Client: Which surface of the target does the binder cover?

Consultant: A mostly helical face with adjoining strands and loops, on an ATP-cone domain-containing protein from unclassified Candidatus Hadarchaeia.

Client: The binder is a nanobody, and both chains are numbered sequentially.

Target: MEIRVVKKSGESELFQKEKIVKACIGAGASPEVAQKIADDVAKTVRDQIPTSEIRTAVLERLRAENPALEATYLEHEKAKKKE

Starting binder: QVQLVESGGGSVQPGESLRLSCQASGRISSSFSMAWYRQAPGKQRELVARILVGGRTQYGDSAWGRFTISRDNTRNTVYLQMTSLNVEDTAVYYCNGLEFSGDDFLDIDDYWGRGTQVTVSS

Modelled complex:
């Protein structure tokens, strides 16, 4: 069964756990922590899950691992918008 | 689409230094992170150093405090200063970037340079 995610735009695409790994690595997580978070979140996804729900699940786990990881992701996300 | 080109590799003797450069074709200020990885023959690719958009750095075990990553956003260049090189540092060194490719949480992609060879031999 292929799981699709729904983006904020309403567009859907195939779920790719590797994108979660990349987000965690970008936040400063070790490869091991990034993979663990991605694996754990992947167990909770369902077909047509909103990407906002995935974001919440990932950020909660980053914060639980180390609050600085969540903070780094949020800071990076804000910096992208300020361009 | 950002393209990465590494340079500065070469052959050196143990104990010597090299500085690798990674020139990006576009802005790296929007990249999640920039990193150096390396792959020696018969081994898996491994992280050497990473620098996050906020300037925080991370180093793989292989660096042992000998390597320093830095970034110049105005020149769209990432550097790896390597000192006290030994034979075990022989590898192809790759530049890597993580970038938001869109506005959604999962719009994240990476991109890689072709690599530059570093050879340390006595």
């Amino acid at each position: 069964m292929e799981i699709r995610v729904v983006k904020k735009s309403g567009e859907s695409e195939l779920f790719q756990k590797e994108k979660i790994v990349k987000a965690c690595i970008g936040a400063g997580a070790s490869p091991e922590v990034a993979q663990k978070i991605a694996d754990d979140v992947a167990k909770t996804v369902r077909d047509q899950i909103p990407t906002s729900e995935i974001r919440t699940a990932v950020l909660e786990r980053l914060r639980a691992e180390n609050p600085a990881l969540e903070a780094t992701y949020l800071e990076h996300e804000k910096a992208k918008k300020k361009e | 689409q950002v393209q990465l080109v590494e340079s500065g590799g070469g052959s050196v003797q143990p104990g010597e230094s090299l500085r690798l450069s990674c020139q990006a074709s576009g802005r790296i200020s929007s990249s999640f992170s920039m990193a150096w990885y390396r792959q020696a023959p018969g081994k898996q690719r491994e992280l050497v150093a990473r620098i996050l958009v906020g300037g925080r750095t991370q180093y793989g075990d292989s660096a042992w405090g000998r390597f320093t990553i830095s970034r110049d956003n105005t020149r769209n260049t990432v550097y790896l200063q390597m000192t006290s090189l030994n034979v075990e540092d022989t590898a192809v060194y790759y530049c890597n970037g993580l970038e938001f490719s869109g506005d959604d949480f999962l719009d994240i992609d990476d991109y890689w340079g072709r690599g530059t060879q570093v050879t340390v031999s006595s």

Consultant: Structures and outcomes here are computed rather than measured, with each effect resting on how a model rates the interface. Edits go into the template, the best design so far. Edited residues are the binder's, and those they touch are the target's.

Client: Take Phe100 to Asn in CDR3, where Phe rests against Tyr73 and His76. How does it compare with the template?

Consultant: It is predicted to bind about as well, so the template stays. Asn keeps His76, leaves Tyr73 and reaches Lys80, adding a backbone hydrogen bond that may offset the missing ring.

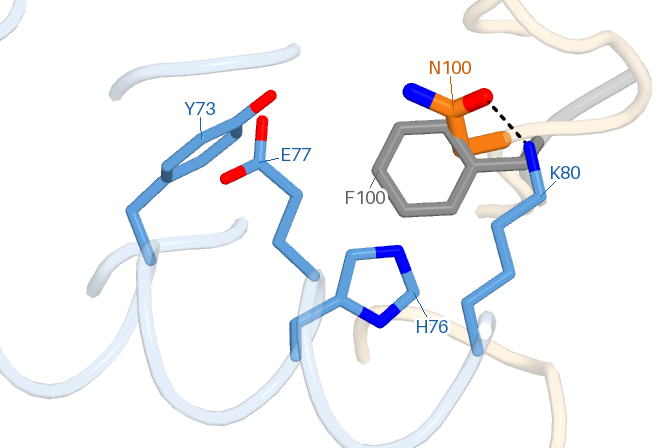
Phe100 to Asn near Tyr73, His76 and Lys80, with the old side chain gray, the new orange and target residues blue. These views use one predicted model apiece and draw its polar contacts as dashes; the discussion ignores those that don't recur across predictions.

Client: Ser31 in CDR1 grazes His76, and Ile108 in CDR3 contacts Lys22 and Ala23. Is binding lost with Ser31 to Met plus Ile108 to Tyr?

Consultant: Yes, predicted binding declines. Met finds no stable partner, while Tyr trades Ala23 for Lys19, hydrogen bonding to its backbone. Either edit could be responsible.

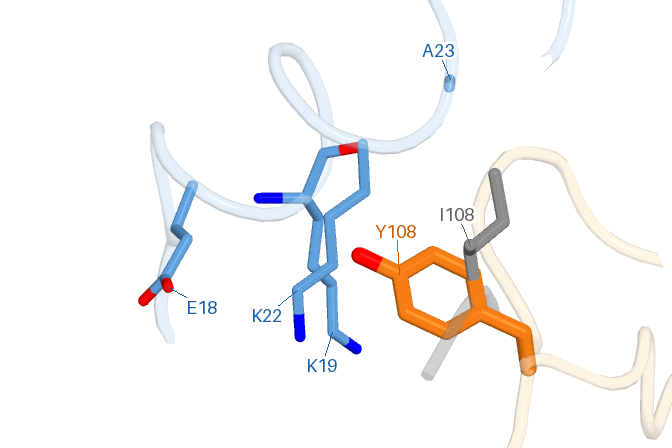
Ile108 to Tyr near Lys19, Lys22 and Ala23.

Client: Leu98 in CDR3 lies against Lys22 and Ile25. With Leu98 to Gln, is binding tightened or loosened?

Consultant: Loosened, by the look of the prediction. Gln gives up both contacts for a hydrogen bond to the Gly26 backbone, apparently poor compensation for hydrophobic packing.

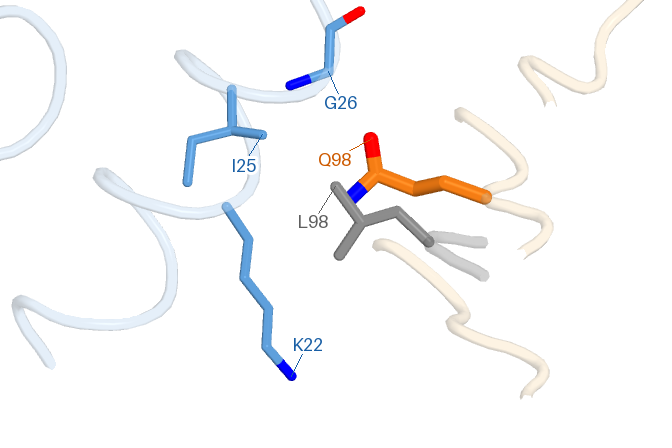
Leu98 to Gln near Lys22, Ile25 and Gly26.

Client: Ser101 in CDR3 has no lasting contact. Is Ser101 to Gly an improvement?

Consultant: Yes, a predicted improvement, and it becomes the template. Gly only brushes Tyr73, Glu77 and Lys80, but the binder's Ser29 and Ser31 gain hydrogen bonds to target Glu83. Glycine's flexibility may let the loops settle differently.

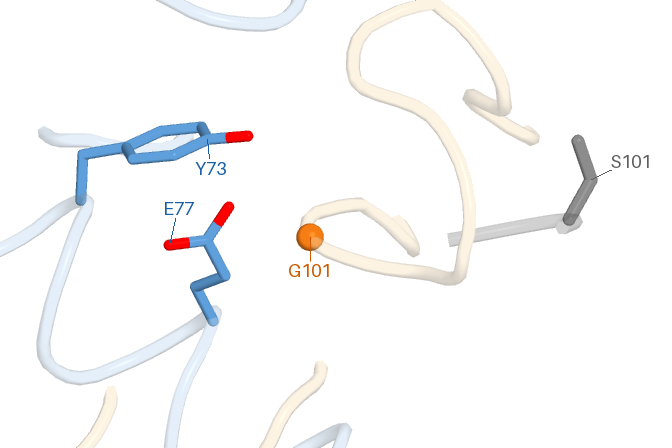
Ser101 to Gly near Tyr73 and Glu77, with the old binder laid onto the new pose.

Client: Leu98 now touches just Lys22. Does Leu98 to Asp improve recognition?

Consultant: No, predicted recognition worsens sharply. Asp makes no stable contact despite the nearby lysine, and binder Ser33 loses target Gly26. As with Gln, a polar group seems unable to replace leucine's packing.

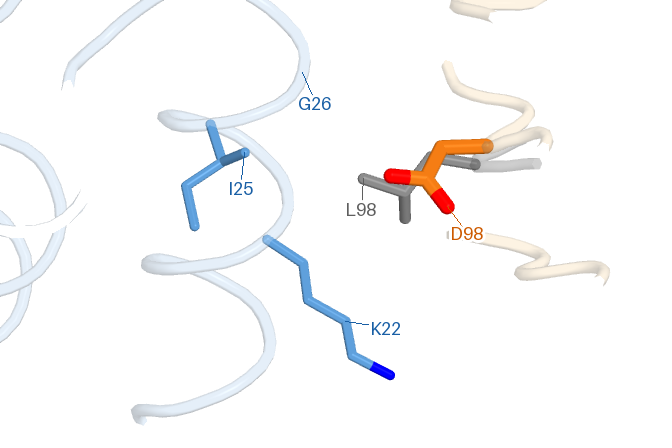
Leu98 to Asp near Lys22, Ile25 and Gly26.

Client: Ile108 touches Lys19, Lys22 and Ala23. Is Ile108 to Val bad news?

Consultant: No, it's neutral in the prediction, and Ile stays. Val retains only Lys22, suggesting the other two contacts are dispensable here.

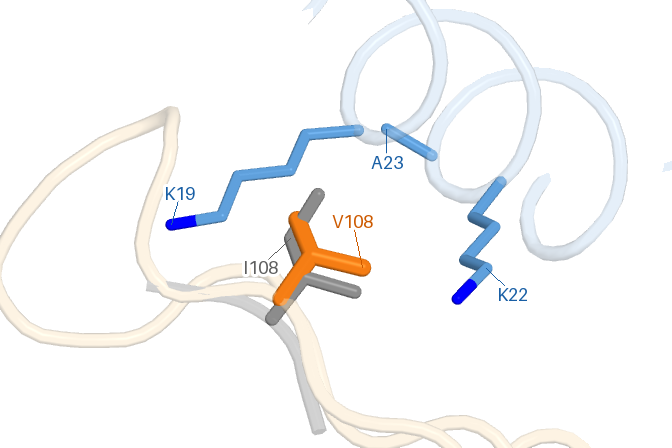
Ile108 to Val near Lys19, Lys22 and Ala23.

Client: Leu52 in CDR2 sits against Gly28 and Thr72. How does Leu52 to Pro compare?

Consultant: It is predicted to bind more tightly and becomes the template. Pro keeps only Thr72, but binder Arg50 now lies against target Ile25 and Gly26, hydrogen bonding to the Ile25 backbone. The compact, rigid ring may help position that arginine.

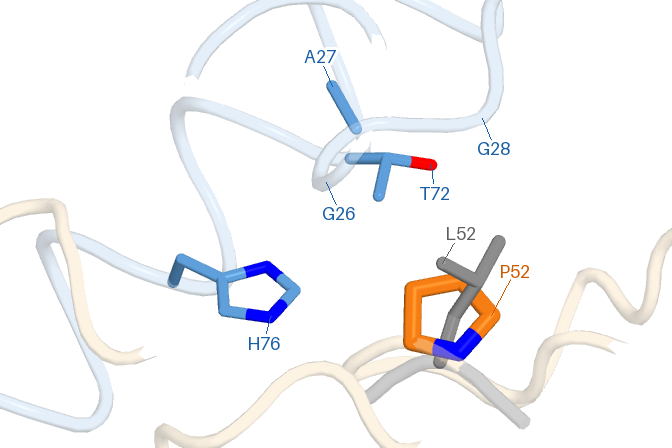
Leu52 to Pro near Gly26, Gly28 and Thr72.

Client: Ser33 in CDR1 nestles against Gly26 and hydrogen bonds to its backbone. Is binding lost with Ser33 to Trp?

Consultant: Yes, predicted binding falls steeply. Trp reaches Lys22 and Ile25 but abandons Gly26, and other CDR1 contacts with target His76 and Glu83 disappear. This close approach probably leaves no room for bulk.

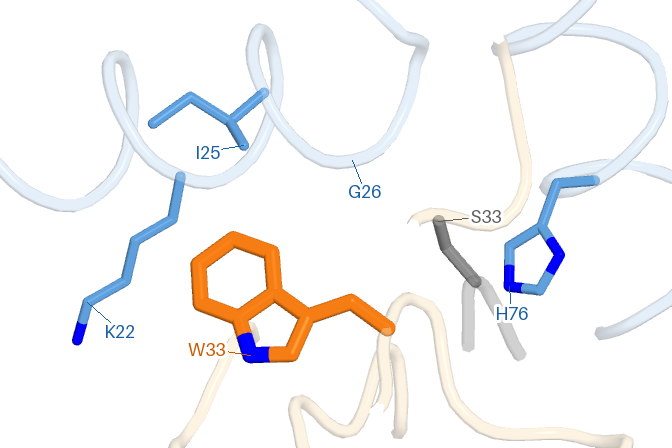
Ser33 to Trp near Lys22, Ile25 and Gly26.

Client: Phe100 now touches Gly26, Tyr73 and His76. Does Phe100 to Tyr tighten or loosen binding?

Consultant: The model says it loosens. Tyr keeps those partners and hydrogen bonds to the Ala23 and Ala27 backbones, but binder Val53 loses target Ala79. Since the smaller Asn is tolerated, extra length is a likelier problem than polarity.

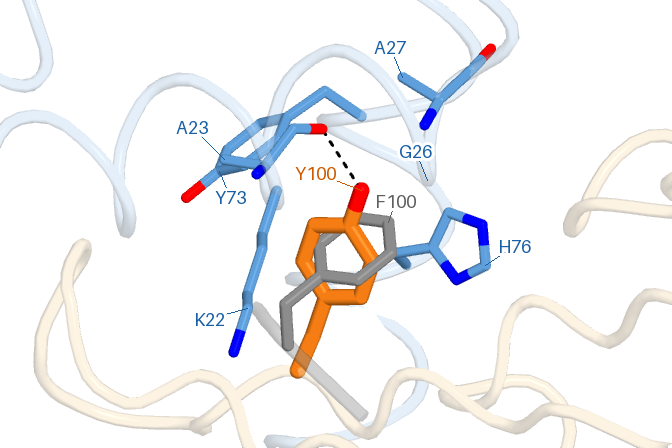
Phe100 to Tyr near Ala23, Ala27, Tyr73 and His76.

Client: Phe32 in CDR1 skims His76. Leu106 in CDR3 touches Thr51 and Lys19, with a backbone hydrogen bond to the latter. Is Phe32 to Met plus Leu106 to Phe an improvement?

Consultant: Yes, predicted binding improves, and both enter the template. Met still only skims His76, while Phe106 keeps leucine's contacts and adds Val5, Glu13, Phe15 and Ile54. Filling that largely hydrophobic pocket is a plausible reason, though neither edit is tested alone.

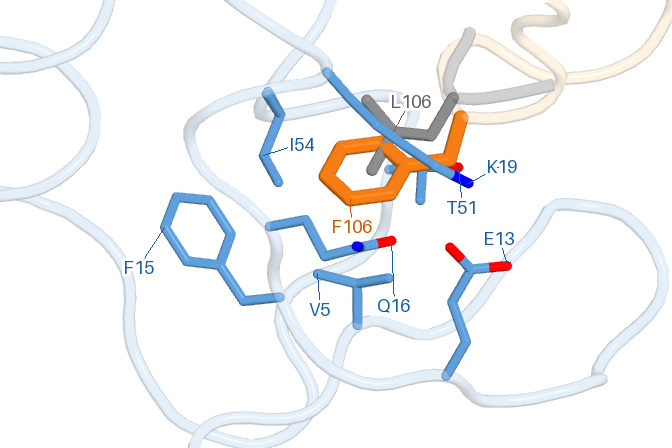
Leu106 to Phe near Val5, Phe15, Lys19 and Ile54.

Client: Val53 in CDR2 contacts Glu75, His76 and Ala79, with a backbone hydrogen bond to His76. Does Val53 to Ala improve recognition?

Consultant: No, predicted recognition is far worse. Ala keeps only packing against His76, and binder Arg50 loses its hydrogen bond to target Ile25. Valine's branches probably brace the loop against this helix.

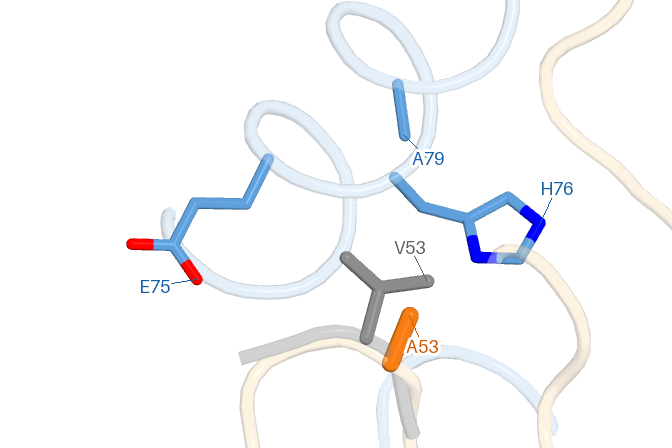
Val53 to Ala near Glu75, His76 and Ala79.

Client: Is Ser33 to Glu, at that Gly26 contact, bad news?

Consultant: Yes, predicted binding suffers badly. Glu still touches Gly26, but the hydrogen bond is gone. Its carboxylate cannot donate one as serine's hydroxyl can and, like Trp, it is probably too large.

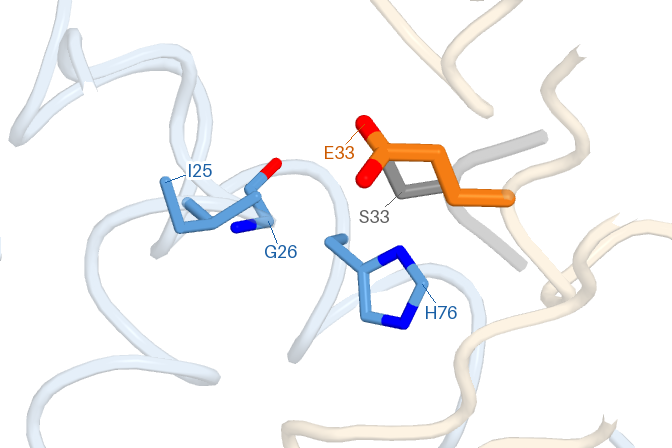
Ser33 to Glu near Ile25, Gly26 and His76.

Client: How about Ser33 to Gly plus Phe106 to Ser, changing the residues against Gly26 and in the Val5 and Phe15 pocket?

Consultant: That design is predicted to bind more weakly. Gly loses Gly26 and merely grazes His76. Ser106 hydrogen bonds to Glu13 and keeps the backbone bond to Lys19, but sheds the ring's packing. Either loss could matter.

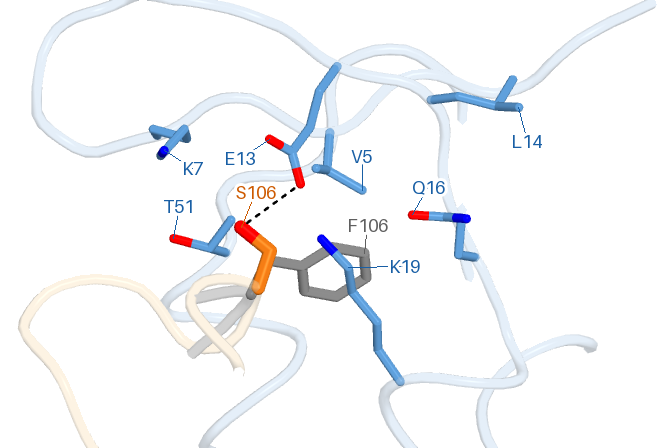
Phe106 to Ser near Val5, Glu13 and Lys19.

Client: Is binding lost with Phe106 to His, in that same pocket?

Consultant: Yes, predicted binding declines. His adds hydrogen bonds to Glu13 and the Gln16 backbone but loses Thr51 and Ile54. The pocket seems to prefer a nonpolar ring spanning both sides.

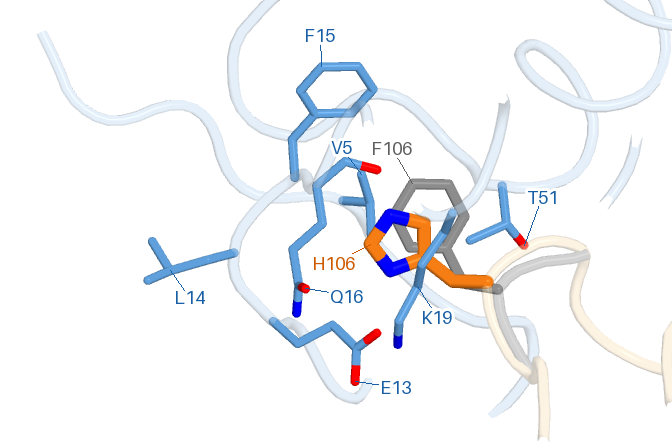
Phe106 to His near Glu13, Phe15, Gln16 and Thr51.

Client: Phe105 in CDR3 sits among Ala23, Ile54, Arg55, Val58 and Tyr73. Does Phe105 to Glu tighten or loosen binding?

Consultant: It loosens greatly in the model. Glu leaves all those partners and only brushes Lys7, Lys8, Ser9 and Thr51. Burying a charge in that mostly hydrophobic pocket is probably too costly, even beside an arginine.

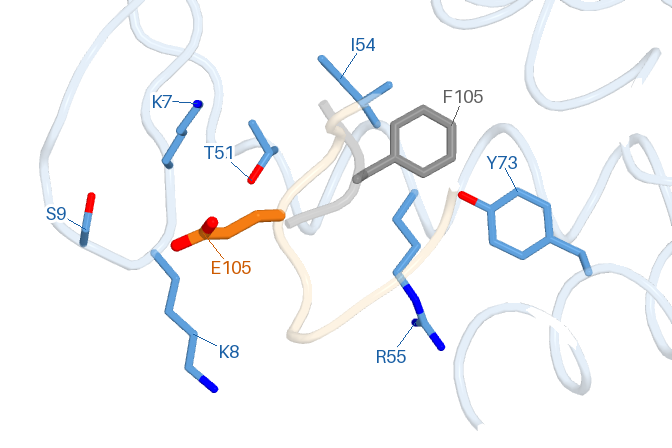
Phe105 to Glu near Lys7, Lys8, Ile54, Arg55 and Tyr73.

Client: Ser31 now touches Ala79 and hydrogen bonds to Glu83 and, through its backbone, His76. Is Ser31 to Leu an improvement?

Consultant: No, it's a large predicted step backward. Leu only leans on Glu83, and binder Ser33 loses target Gly26. A bulky nonpolar group likely displaces CDR1, which would also fit the design containing Met31.

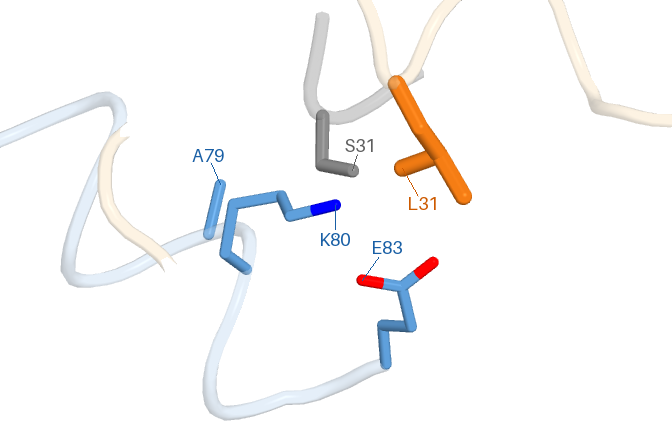
Ser31 to Leu near Ala79, Lys80 and Glu83.

Client: Does Ile108 to Leu, against Lys19, Lys22 and Ala23, improve recognition?

Consultant: No, predicted recognition is essentially unaffected, so Ile stays. Leu keeps Lys22 and Ala23. As with Val, an aliphatic side chain touching Lys22 seems sufficient.

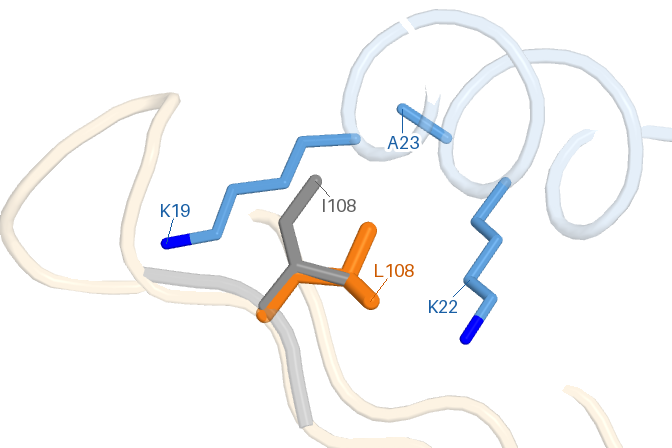
Ile108 to Leu near Lys19, Lys22 and Ala23.

Client: Which design is best overall?

Consultant: The template carrying Ser101 to Gly, Leu52 to Pro, Phe32 to Met and Leu106 to Phe. It is predicted to bind far better than the start, with a confidently modelled interface.

Final binder: QVQLVESGGGSVQPGESLRLSCQASGRISSSMSMAWYRQAPGKQRELVARIPVGGRTQYGDSAWGRFTISRDNTRNTVYLQMTSLNVEDTAVYYCNGLEFGGDDFFDIDDYWGRGTQVTVSS

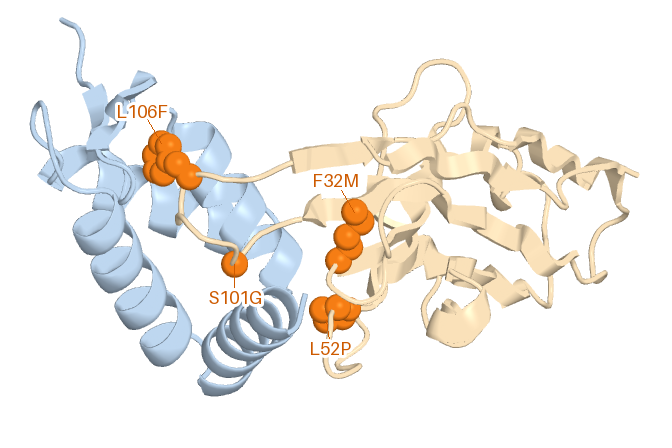
The whole final complex, with the target pale blue, the binder pale orange and side chains that differ from the start as orange spheres.

Client: What does this target want from a binder?

Consultant: The predictions favor hydrophobic anchors: binder Phe105 by target Ile54, Val58 and Tyr73, Phe106 by Val5 and Phe15, Leu98 against Lys22, and Val53 against the His76 helix. They favor small hydrogen-bonding serines at binder positions 31 and 33, plus Pro52 and Gly101, which probably shape the loops. Binder position 108 accepts Ile, Val or Leu, and 100 tolerates Asn.

Salt bridges also join binder Asp107 and Asp110 to target Lys7 and Lys22, though no edit tests them. The predictions disfavor polar or charged replacements for the anchors, shrinking Val53, enlarging either serine, and Tyr at 100. On this surface, a new hydrogen bond seldom appears to repay lost hydrophobic packing.